Biochemist: The target is a bacterial helix-turn-helix transcriptional regulator, or possibly one domain of it: MDLFEIAEMVRERREAMGLTQAELAERSGVSRVRISHLESGRVFDMSFGKLSALLDACGMSLRVADTRDARPVFEEIRRENEDDLPGLG
The starting binder is an antibody Fv, VH then VL, with each chain numbered sequentially from its first residue: VH: QVQLLESGGKLVKPGGSLRLSCAASGFTFSKNIMIWIRQAPGKGLEWISYISSDGSRTIYADSLMGRFTISRDNAKNSLYLQMNSLRTEDTAVYYCARLAFNFDPSTNYFYSRLHWGQGTLVTVSS VL: DIVMTQSPLSLPVTPGEPASISCRSSQSLEDDDGNTNLEWYLQKPGQSPQLLIYLVSNRESGVPDRFSGSGSGTDFTLKISRVEAEDAGVYYCMQRRIAPLTFGGGTKVEIK

The predicted pose of the binder on its target:
């Protein structure tokens, strides 16, 4: 899973929740400009803290899984169930 | 080990079309962003396009004016660049590149690394 | 797009002497996390570019400690403390703060 795939999930969940990018920025503490660039696929790097805050505001979380690489990398990002976002399981 | 091998570069006349391929191995292709970057002979590096891991999102350099199309086939671990209406200024070595998404636990930062292929030469000349 | 400007364009160097390459960006490369997304690459003749330095000053694994990067905001420098013959090639700075990825025009380092 890459940052752009995560960004697409964020956009889809934000729209499903009826939130503007500005409203998501307020909830997450991530700037509206940063969210706009992330969702448009223009951001390549982000801190764990800001990415986690953004996902938490959308009812999602990050998990780190070990890989065969020299250090831990993400293999998979999972969504939590979100009671106010039907159909996300 | 990560391997990226471009192919399809050849001599083409102006106005022609060409499709480049990039064969990937040594990583989970379907979970990685892929990029095309080119370098005209004796010139600097120029980003062309990228495509998301599932292929649903593509972004292009404005200078291409809709002449190039990036695509991927995750079942074949392959990246493609369809180039149409070729011009002499499109003469370049075309590199396939992978953005390897890595987490550094010591800094709590996600930093994507570029891994480059070997390149394939496209020459556009009469 | 963020414009990256390198100088000098050509840098002949005597082996064992220091070298310095400048890179300037048209916008700050600092992101919202406080990181500065500037990389340095070396492209040796006939090869694809290889990463030397990431996030301004971090050496990639296997890169000798004679290479060092510095700078902030819009002004960046790559230094080679004692140039060796194997350091010949074209050096590029690249920003990745925001797409599109953009590169400096390159600095050709030649061993005299």
């Amino acid at each position: 899973m890459d940052l752009f795939e995560i960004a697409e999930m964020v956009r889809e969940r934000r729209e499903a929740m009826g939130l503007t990018q500005a409203e998501l920025a307020e909830r997450s503490g991530v700037s509206r400009v940063r969210i706009s660039h992330l969702e448009s696929g223009r951001v390549f790097d982000m801190s764990f803290g800001k990415l986690s805050a953004l996902l938490d505001a959308c009812g999602m979380s990050l998990r780190v899984a070990d890989t065969r690489d020299a250090r831990p990398v993400f293999e998979e990002i999972r969504r939590e169930n979100e009671d106010d976002l039907p159909g996300l399981g | 080990q990560v391997q990226l091998l471009e192919s399809g570069g050849k001599l083409v006349k102006p106005g022609g079309s060409l499709r480049l391929s990039c064969a990937a191995s040594g990583f989970t292709f379907s979970k990685n962003i892929m990029i095309w970057i080119r370098q005209a002979p004796g010139k600097g590096l120029e980003w062309i396009s990228y495509i998301s891991s599932d292929g649903s999102r593509t972004i292009y350099a404005d200078s291409l004016m809709g002449r190039f199309t990036i695509s991927r086939d995750n079942a074949k671990n392959s990246l493609y660049l369809q180039m149409n209406s070729l011009r002499t200024e499109d003469t370049a070595v075309y590199y396939c590149a992978r953005l390897a998404f890595n987490f550094d636990p010591s800094t709590n930062y996600f930093y994507s690394r570029l891994h480059w292929g070997q390149g394939t030469l496209v020459t556009v000349s009469s | 797009d963020i414009v990256m400007t390198q100088s000098p364009l050509s840098l002949p160097v005597t082996p064992g002497e220091p070298a310095s390459i400048s890179c300037r960006s048209s916008q700050s490369l600092e992101d919202d996390d406080g990181n500065t997304n500037l990389e340095w690459y070396l492209q040796k003749p006939g090869q694809s570019p290889q990463l030397l330095i990431y996030l301004v000053s971090n050496r990639e694994s296997g890169v000798p400690d004679r290479f060092s990067g510095s700078g902030s905001g819009t002004d960046f420098t790559l230094k080679i403390s004692r140039v060796e013959a194997e350091d010949a090639g074209v050096y590029y700075c690249m920003q990745r703060r925001i797409a599109p990825l953009t590169f400096g025009g390159g600095t050709k380092v030649e061993i005299k």
Where does it sit?

Structural biologist: VH covers the target's N-terminal stretch, around D2, F4 and E5, and reaches the loop from F44 to S47 and on to F48. VL covers R34, H37, R42 and the other side of F44 and D45. So the site mixes greasy patches with charges of both signs. Everything here, structures and outcomes alike, is computed; no assay has tested any of it.

Biochemist: Then I'll name each candidate's changes and what the old residues touch, so a reader can guess before you answer. The first is VH I33->V + VH Y50->M. I33 lies against the target's D2 and F4. Y50 lies against F4, and its side chain hydrogen-bonds to the backbone of G41.

Structural biologist: This pair is predicted to be neutral, so the starting design stays the best design so far. V33 keeps the D2 and F4 contacts. M50 rests on F4 and F44 but loses the hydrogen bond to G41. Perhaps the extra greasy contact offsets the lost polar one.

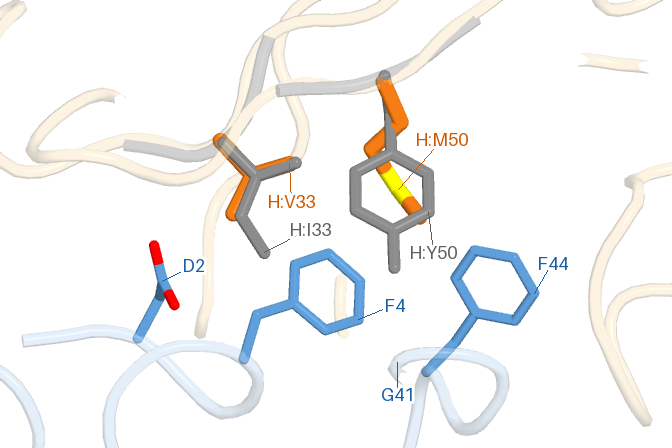
VH Y50->M and I33->V, with the old side chains in gray, the new ones in orange and the target's D2, F4, G41 and F44 in blue; the old binder is laid onto the new pose. Only one of the repeated predictions is pictured each time, with dashes for its possible hydrogen bonds; the discussion ignores those that don't recur across predictions.

Biochemist: Next, from the same start, VH I33->V + VH N108->D. I33 is as before, and N108 pairs backbone to backbone with the target's F48.

Structural biologist: The prediction here is beneficial, and both changes are carried forward. V33 still touches D2 and F4, and D108 keeps the backbone pairing with F48. Nearby, VH S52 and D54 now touch E5. The contacts don't clearly explain the gain. I33->V was also in the neutral pair, which hints that N108->D matters, but nothing isolates it.

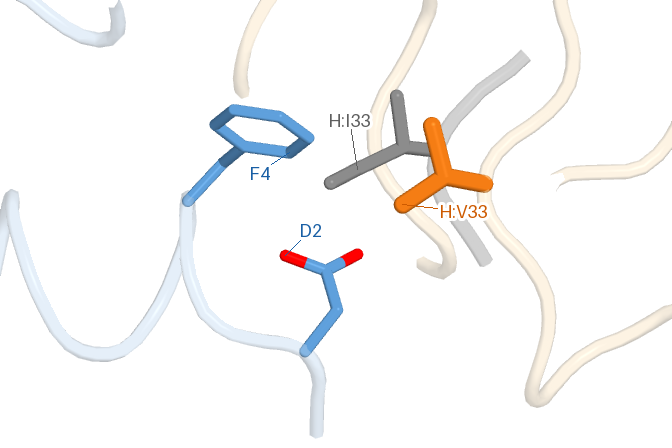
VH I33->V beside the target's D2 and F4.

Biochemist: On that new best, VL D33->Q + VL R96->N. D33 forms a salt bridge with the target's R34, hydrogen-bonds to S47 and lies against K50. R96 forms a salt bridge with D45.

Structural biologist: Strongly deleterious, by prediction, so neither change is kept. The model finds no reliable placement for this variant, so new contacts can't be read. A likely reason is charge: both replacements are neutral, and each old residue faced an opposite charge.

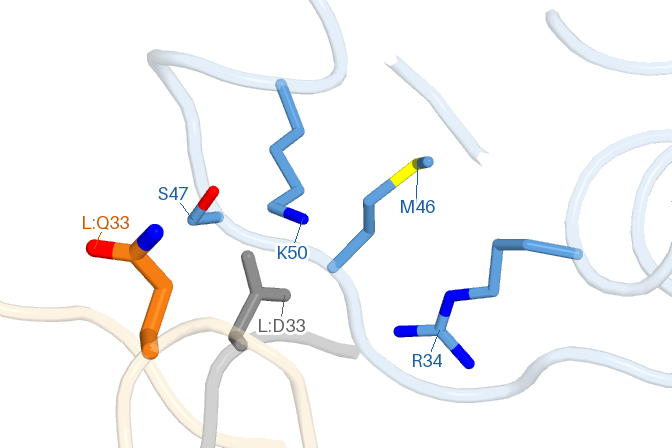
VL D33->Q near the target's R34, M46, S47 and K50, with the variant laid onto the earlier design's pose.

Biochemist: Now VH S53->E + VL D32->Q. The S53 backbone hydrogen-bonds to the target's D2 and E5, and its side chain to D2. D32 hydrogen-bonds to S31, touches R34 and makes a backbone hydrogen bond to K50.

Structural biologist: That candidate is predicted to be strongly deleterious, and the best design so far stands. E53 gains a salt bridge with R71, yet it sits close to D2 and E5. Q32 still reaches S31 and R34, while S52 and D54 of VH lose their contacts with E5. Putting a negative side chain beside two acids is the probable problem, though the pair doesn't separate the two changes.

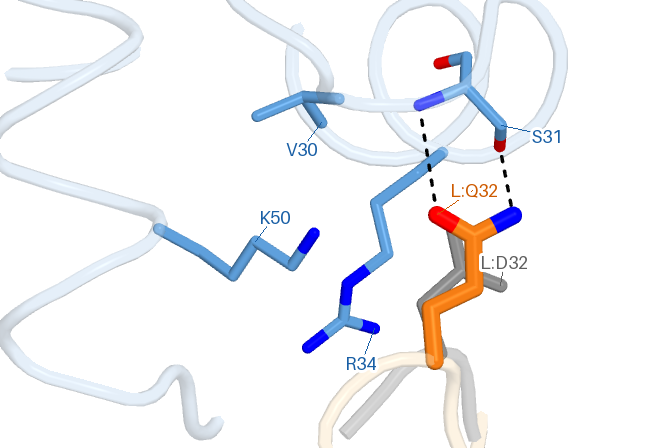
VL D32->Q near the target's V30, S31, R34 and K50.

Biochemist: VH Y111->F + VL I98->L. Y111 lies against the target's D45, and I98 against H37 and R42.

Structural biologist: Expect no real difference: the pair is predicted to be neutral and isn't carried forward. F111 has only slight contact with D45, while L98 covers H37 and R42 just as isoleucine did. Leucine and isoleucine are similar in size and greasiness, which probably explains the even swap at 98.

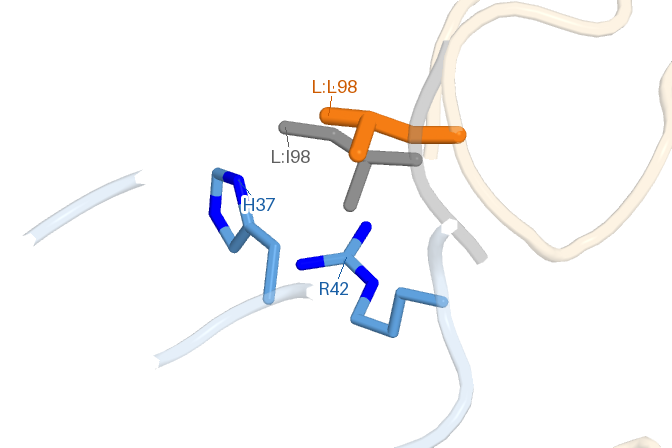
VL I98->L against the target's H37 and R42.

Biochemist: VL D31->Q + VL D33->Y. Both aspartates form salt bridges with the target's R34, and D33 also bonds to S47 and touches K50.

Structural biologist: This one is predicted to be deleterious, plainly though not drastically, and is dropped. Q31 hydrogen-bonds to D45 instead, and Y33 keeps only a contact with S47. The neighbouring VL D32 picks up a salt bridge with R34, which may soften the loss. Still, two negative charges facing a basic patch have gone, a plausible reason for the decline.

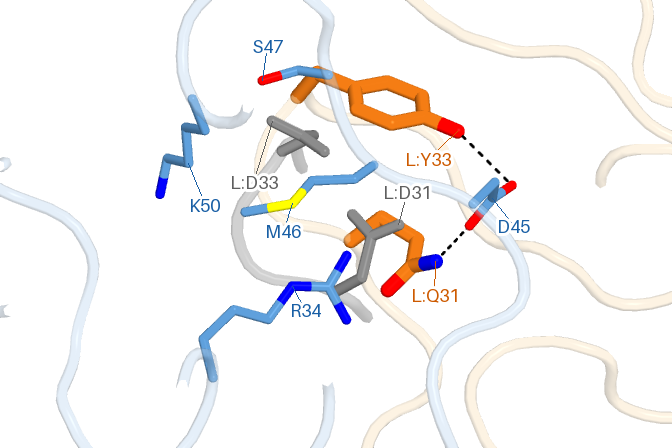
VL D33->Y and D31->Q near the target's R34, D45, M46, S47 and K50.

Biochemist: VL D31->M + VL R96->Q. D31 pairs with the target's R34, and R96 with D45.

Structural biologist: By prediction, strongly deleterious, so the best design so far is unchanged. No dependable pose emerges. Both salt bridges lose their charged partner on the binder, which probably matters, but the shares can't be divided.

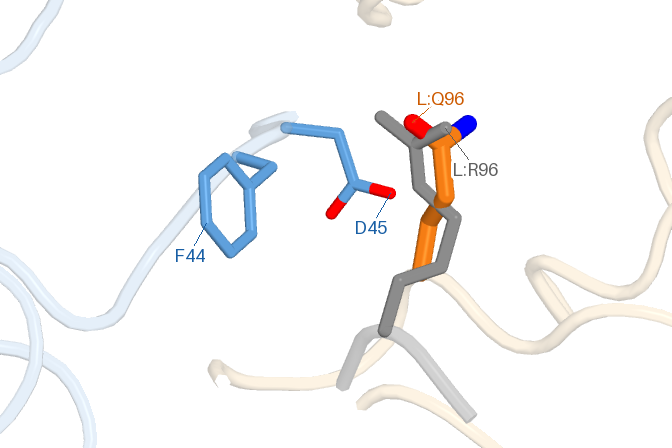
VL R96->Q near the target's F44 and D45.

Biochemist: VH G55->R + VL R96->Y. G55 makes only marginal contact with the target's E5; R96 holds its salt bridge with D45.

Structural biologist: Again the prediction is strongly deleterious, and neither change is adopted. The variant has no trustworthy pose, so what R55 does is unknown. At 96, tyrosine is large and aromatic but can't replace arginine's positive charge opposite D45, and that may be part of the cause.

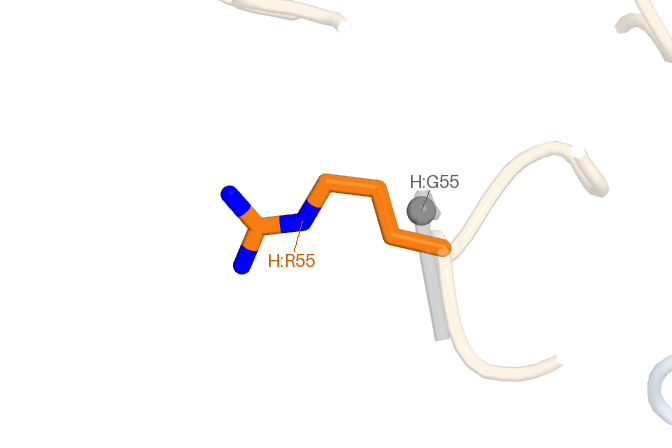
VH G55->R, with the variant laid onto the earlier design's pose and no target residue close enough to be drawn.

Biochemist: VH S53->V + VL L101->R. S53 makes the hydrogen bonds to the target's D2 and E5 described earlier, and L101 lies against F44.

Structural biologist: The pair is predicted to be strongly deleterious and goes no further. Its placement is too uncertain to read contacts. Valine's side chain can't hydrogen-bond to D2, and arginine puts a charge where a greasy side chain met F44. Either could contribute.

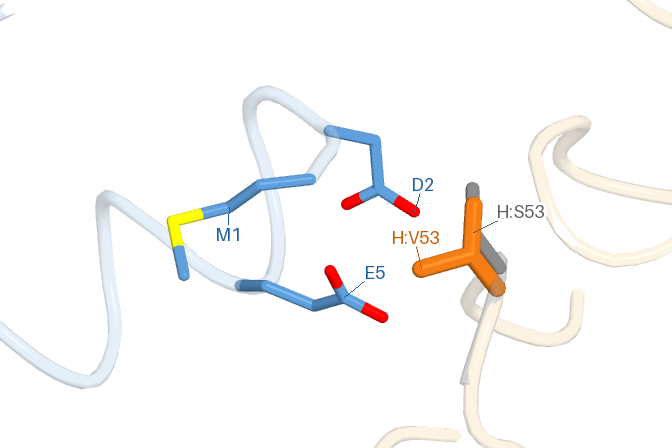
VH S53->V near the target's M1, D2 and E5, with the variant laid onto the earlier design's pose.

Biochemist: VH V33->Y + VH F101->I. V33, carried forward earlier, touches the target's D2 and F4. F101 has light contact with M1 and L3.

Structural biologist: Strongly deleterious is the prediction, so V33 and F101 remain. Y33 touches F4 but not D2. I101 actually gains contacts, with L3, F4 and F44. Around them, Y50 loses F4, S52 loses E5 and S53 loses its backbone bond to D2. The bulkier tyrosine may be disturbing its neighbours, though the change at 101 can't be excluded.

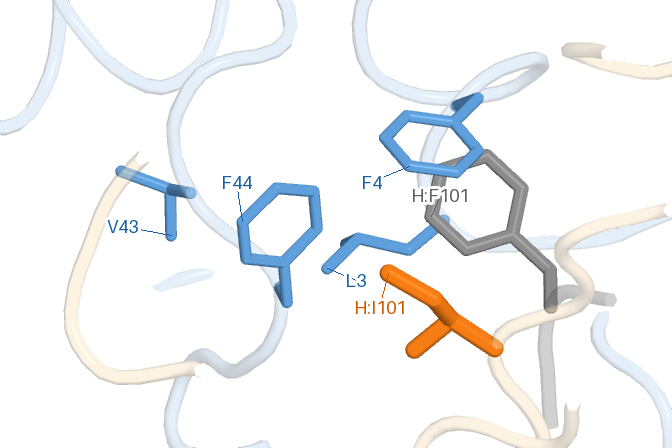
VH F101->I near the target's L3, F4, V43 and F44, with the old binder laid onto the new pose.

Biochemist: VH S112->V + VL I98->Y. S112 hydrogen-bonds to the target's D45 through both backbone and side chain. I98 touches H37 and R42.

Structural biologist: Here too the candidate is predicted to be strongly deleterious, and the best design so far holds. There is no reliable pose to inspect. V112 can't make the side-chain hydrogen bond to D45, and Y98 is much larger than isoleucine; which matters more is unresolved.

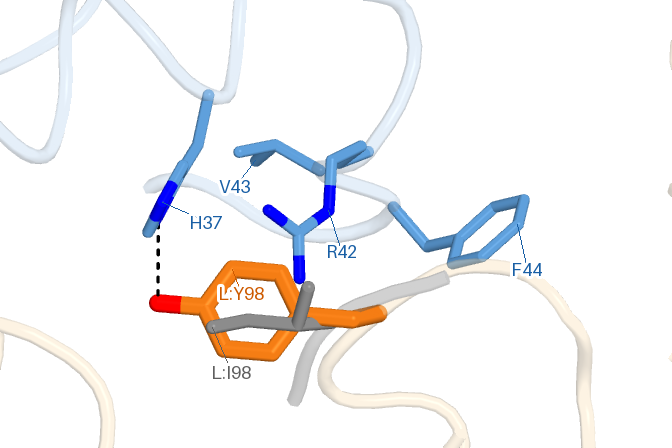
VL I98->Y near the target's H37, R42, V43 and F44.

Biochemist: VL D31->R + VL R96->F. The old residues pair with the target's R34 and D45 respectively.

Structural biologist: The prediction is strongly deleterious, and both old residues stay. R31 now lies against D45, and F96 against F44, so contact isn't absent. But both original salt bridges are gone, and position 31 now has the same charge as R34. That charge mismatch is the likeliest explanation.

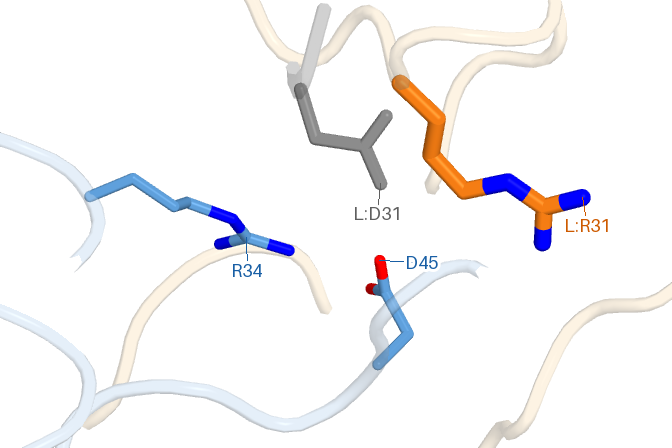
VL D31->R near the target's R34 and D45.

Biochemist: VH I59->S + VL L101->Y. I59 grazes the target's S40 and G41, and L101 lies against F44.

Structural biologist: This candidate is predicted to be strongly deleterious and is set aside. S59 has no lasting contact with the target, while Y101 still covers F44. Those modest differences don't explain so large a drop.

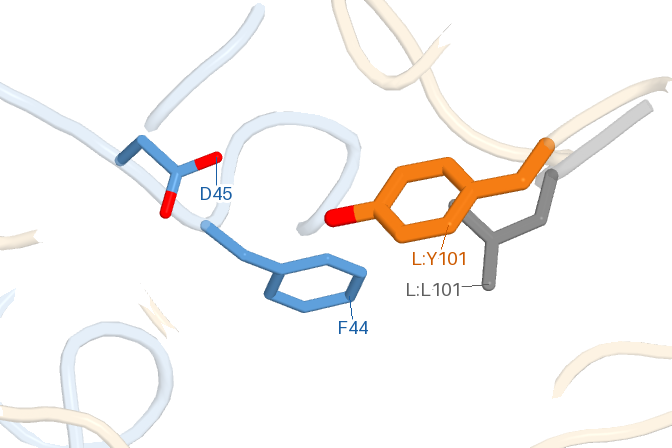
VL L101->Y near the target's F44 and D45.

Biochemist: VH D54->S + VL I98->L. D54 touches the target's E5 and makes a backbone hydrogen bond to it, although the two side chains carry like charges. I98 still covers H37 and R42.

Structural biologist: The pair is predicted to be beneficial, so S54 and L98 join the best design so far. S54 keeps the backbone bond and adds a side-chain hydrogen bond to E5. VH S56 also bonds to E5, though R57 loses its salt bridge with E8. L98 keeps its contacts. Removing a negative charge beside E5 is a reasonable explanation, and I98->L was in a neutral pair earlier, but D54->S is never tested alone.

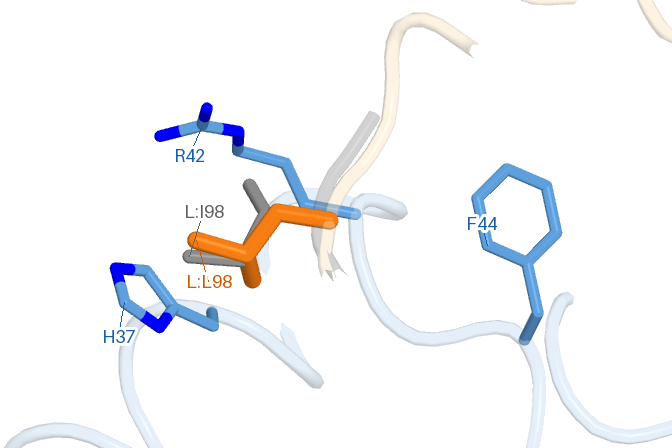
VL I98->L near the target's H37, R42 and F44.

Biochemist: On that design, VH F110->L + VL R96->K. F110 lies against the target's F48. R96 touches F44 and forms the salt bridge with D45.

Structural biologist: Predicted to be beneficial, and both changes are kept. L110 rests on F74 and pairs backbone to backbone with M46. K96 retains both the F44 contact and the salt bridge, as its positive charge would suggest. VH L99 and F101 now reach F4 as well. The credit can't be split between the two changes.

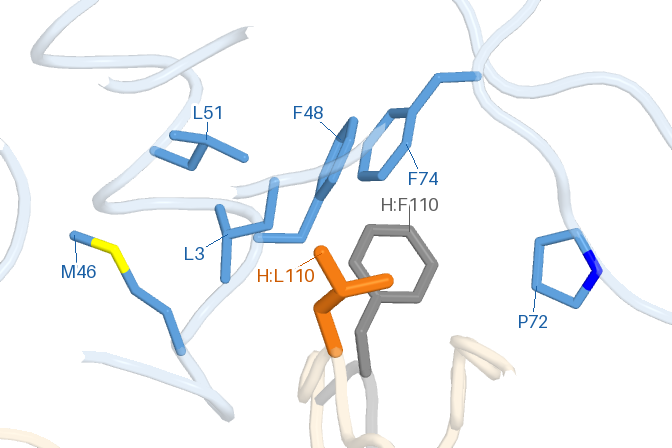
VH F110->L near the target's L3, M46, F48, L51, P72 and F74.

Biochemist: So which design ends up best overall?

Structural biologist: The one just described, carrying VH I33->V, N108->D, D54->S and F110->L, with VL I98->L and R96->K. It is predicted to be far better than the start, with a confidently modelled interface: VH: QVQLLESGGKLVKPGGSLRLSCAASGFTFSKNVMIWIRQAPGKGLEWISYISSSGSRTIYADSLMGRFTISRDNAKNSLYLQMNSLRTEDTAVYYCARLAFNFDPSTDYLYSRLHWGQGTLVTVSS VL: DIVMTQSPLSLPVTPGEPASISCRSSQSLEDDDGNTNLEWYLQKPGQSPQLLIYLVSNRESGVPDRFSGSGSGTDFTLKISRVEAEDAGVYYCMQKRLAPLTFGGGTKVEIK

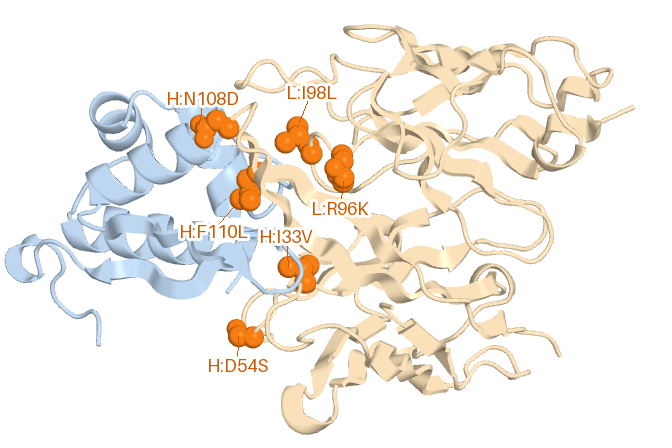
The whole final complex, with the target in pale blue, the binder in pale orange and the side chains that differ from the start as orange spheres.

Biochemist: What does this target want from a binder?

Structural biologist: On VL, the predictions favor charges that oppose the target's. Keep acids at 31 and 33, facing R34 and K50, and a positive residue at 96, facing D45. Lysine is accepted there, while every candidate with a neutral residue at 96 fares much worse, always alongside another change.

Position 98 favors a mid-sized greasy side chain over H37 and R42: leucine serves as well as isoleucine, whereas tyrosine appears in a poor pair. Leucine at 101 suits F44; arginine and tyrosine there both come in poor pairs.

On VH, the stretch near D2 and E5 favors small, polar, uncharged residues. Keep serine at 53, since glutamate and valine both appear in strongly disfavoured pairs, and serine at 54 looks better than aspartate. Position 33 favors a compact greasy residue against D2 and F4, with tyrosine a doubtful choice. Serine at 112 is worth keeping for D45, and leucine at 110 is compatible with the greasy surface near F74.

In short, avoid adding negative charge beside D2 and E5, avoid removing the charges that answer R34 and D45, and don't judge a change by contact alone. Most of these lessons come from paired changes, so each position deserves a test by itself.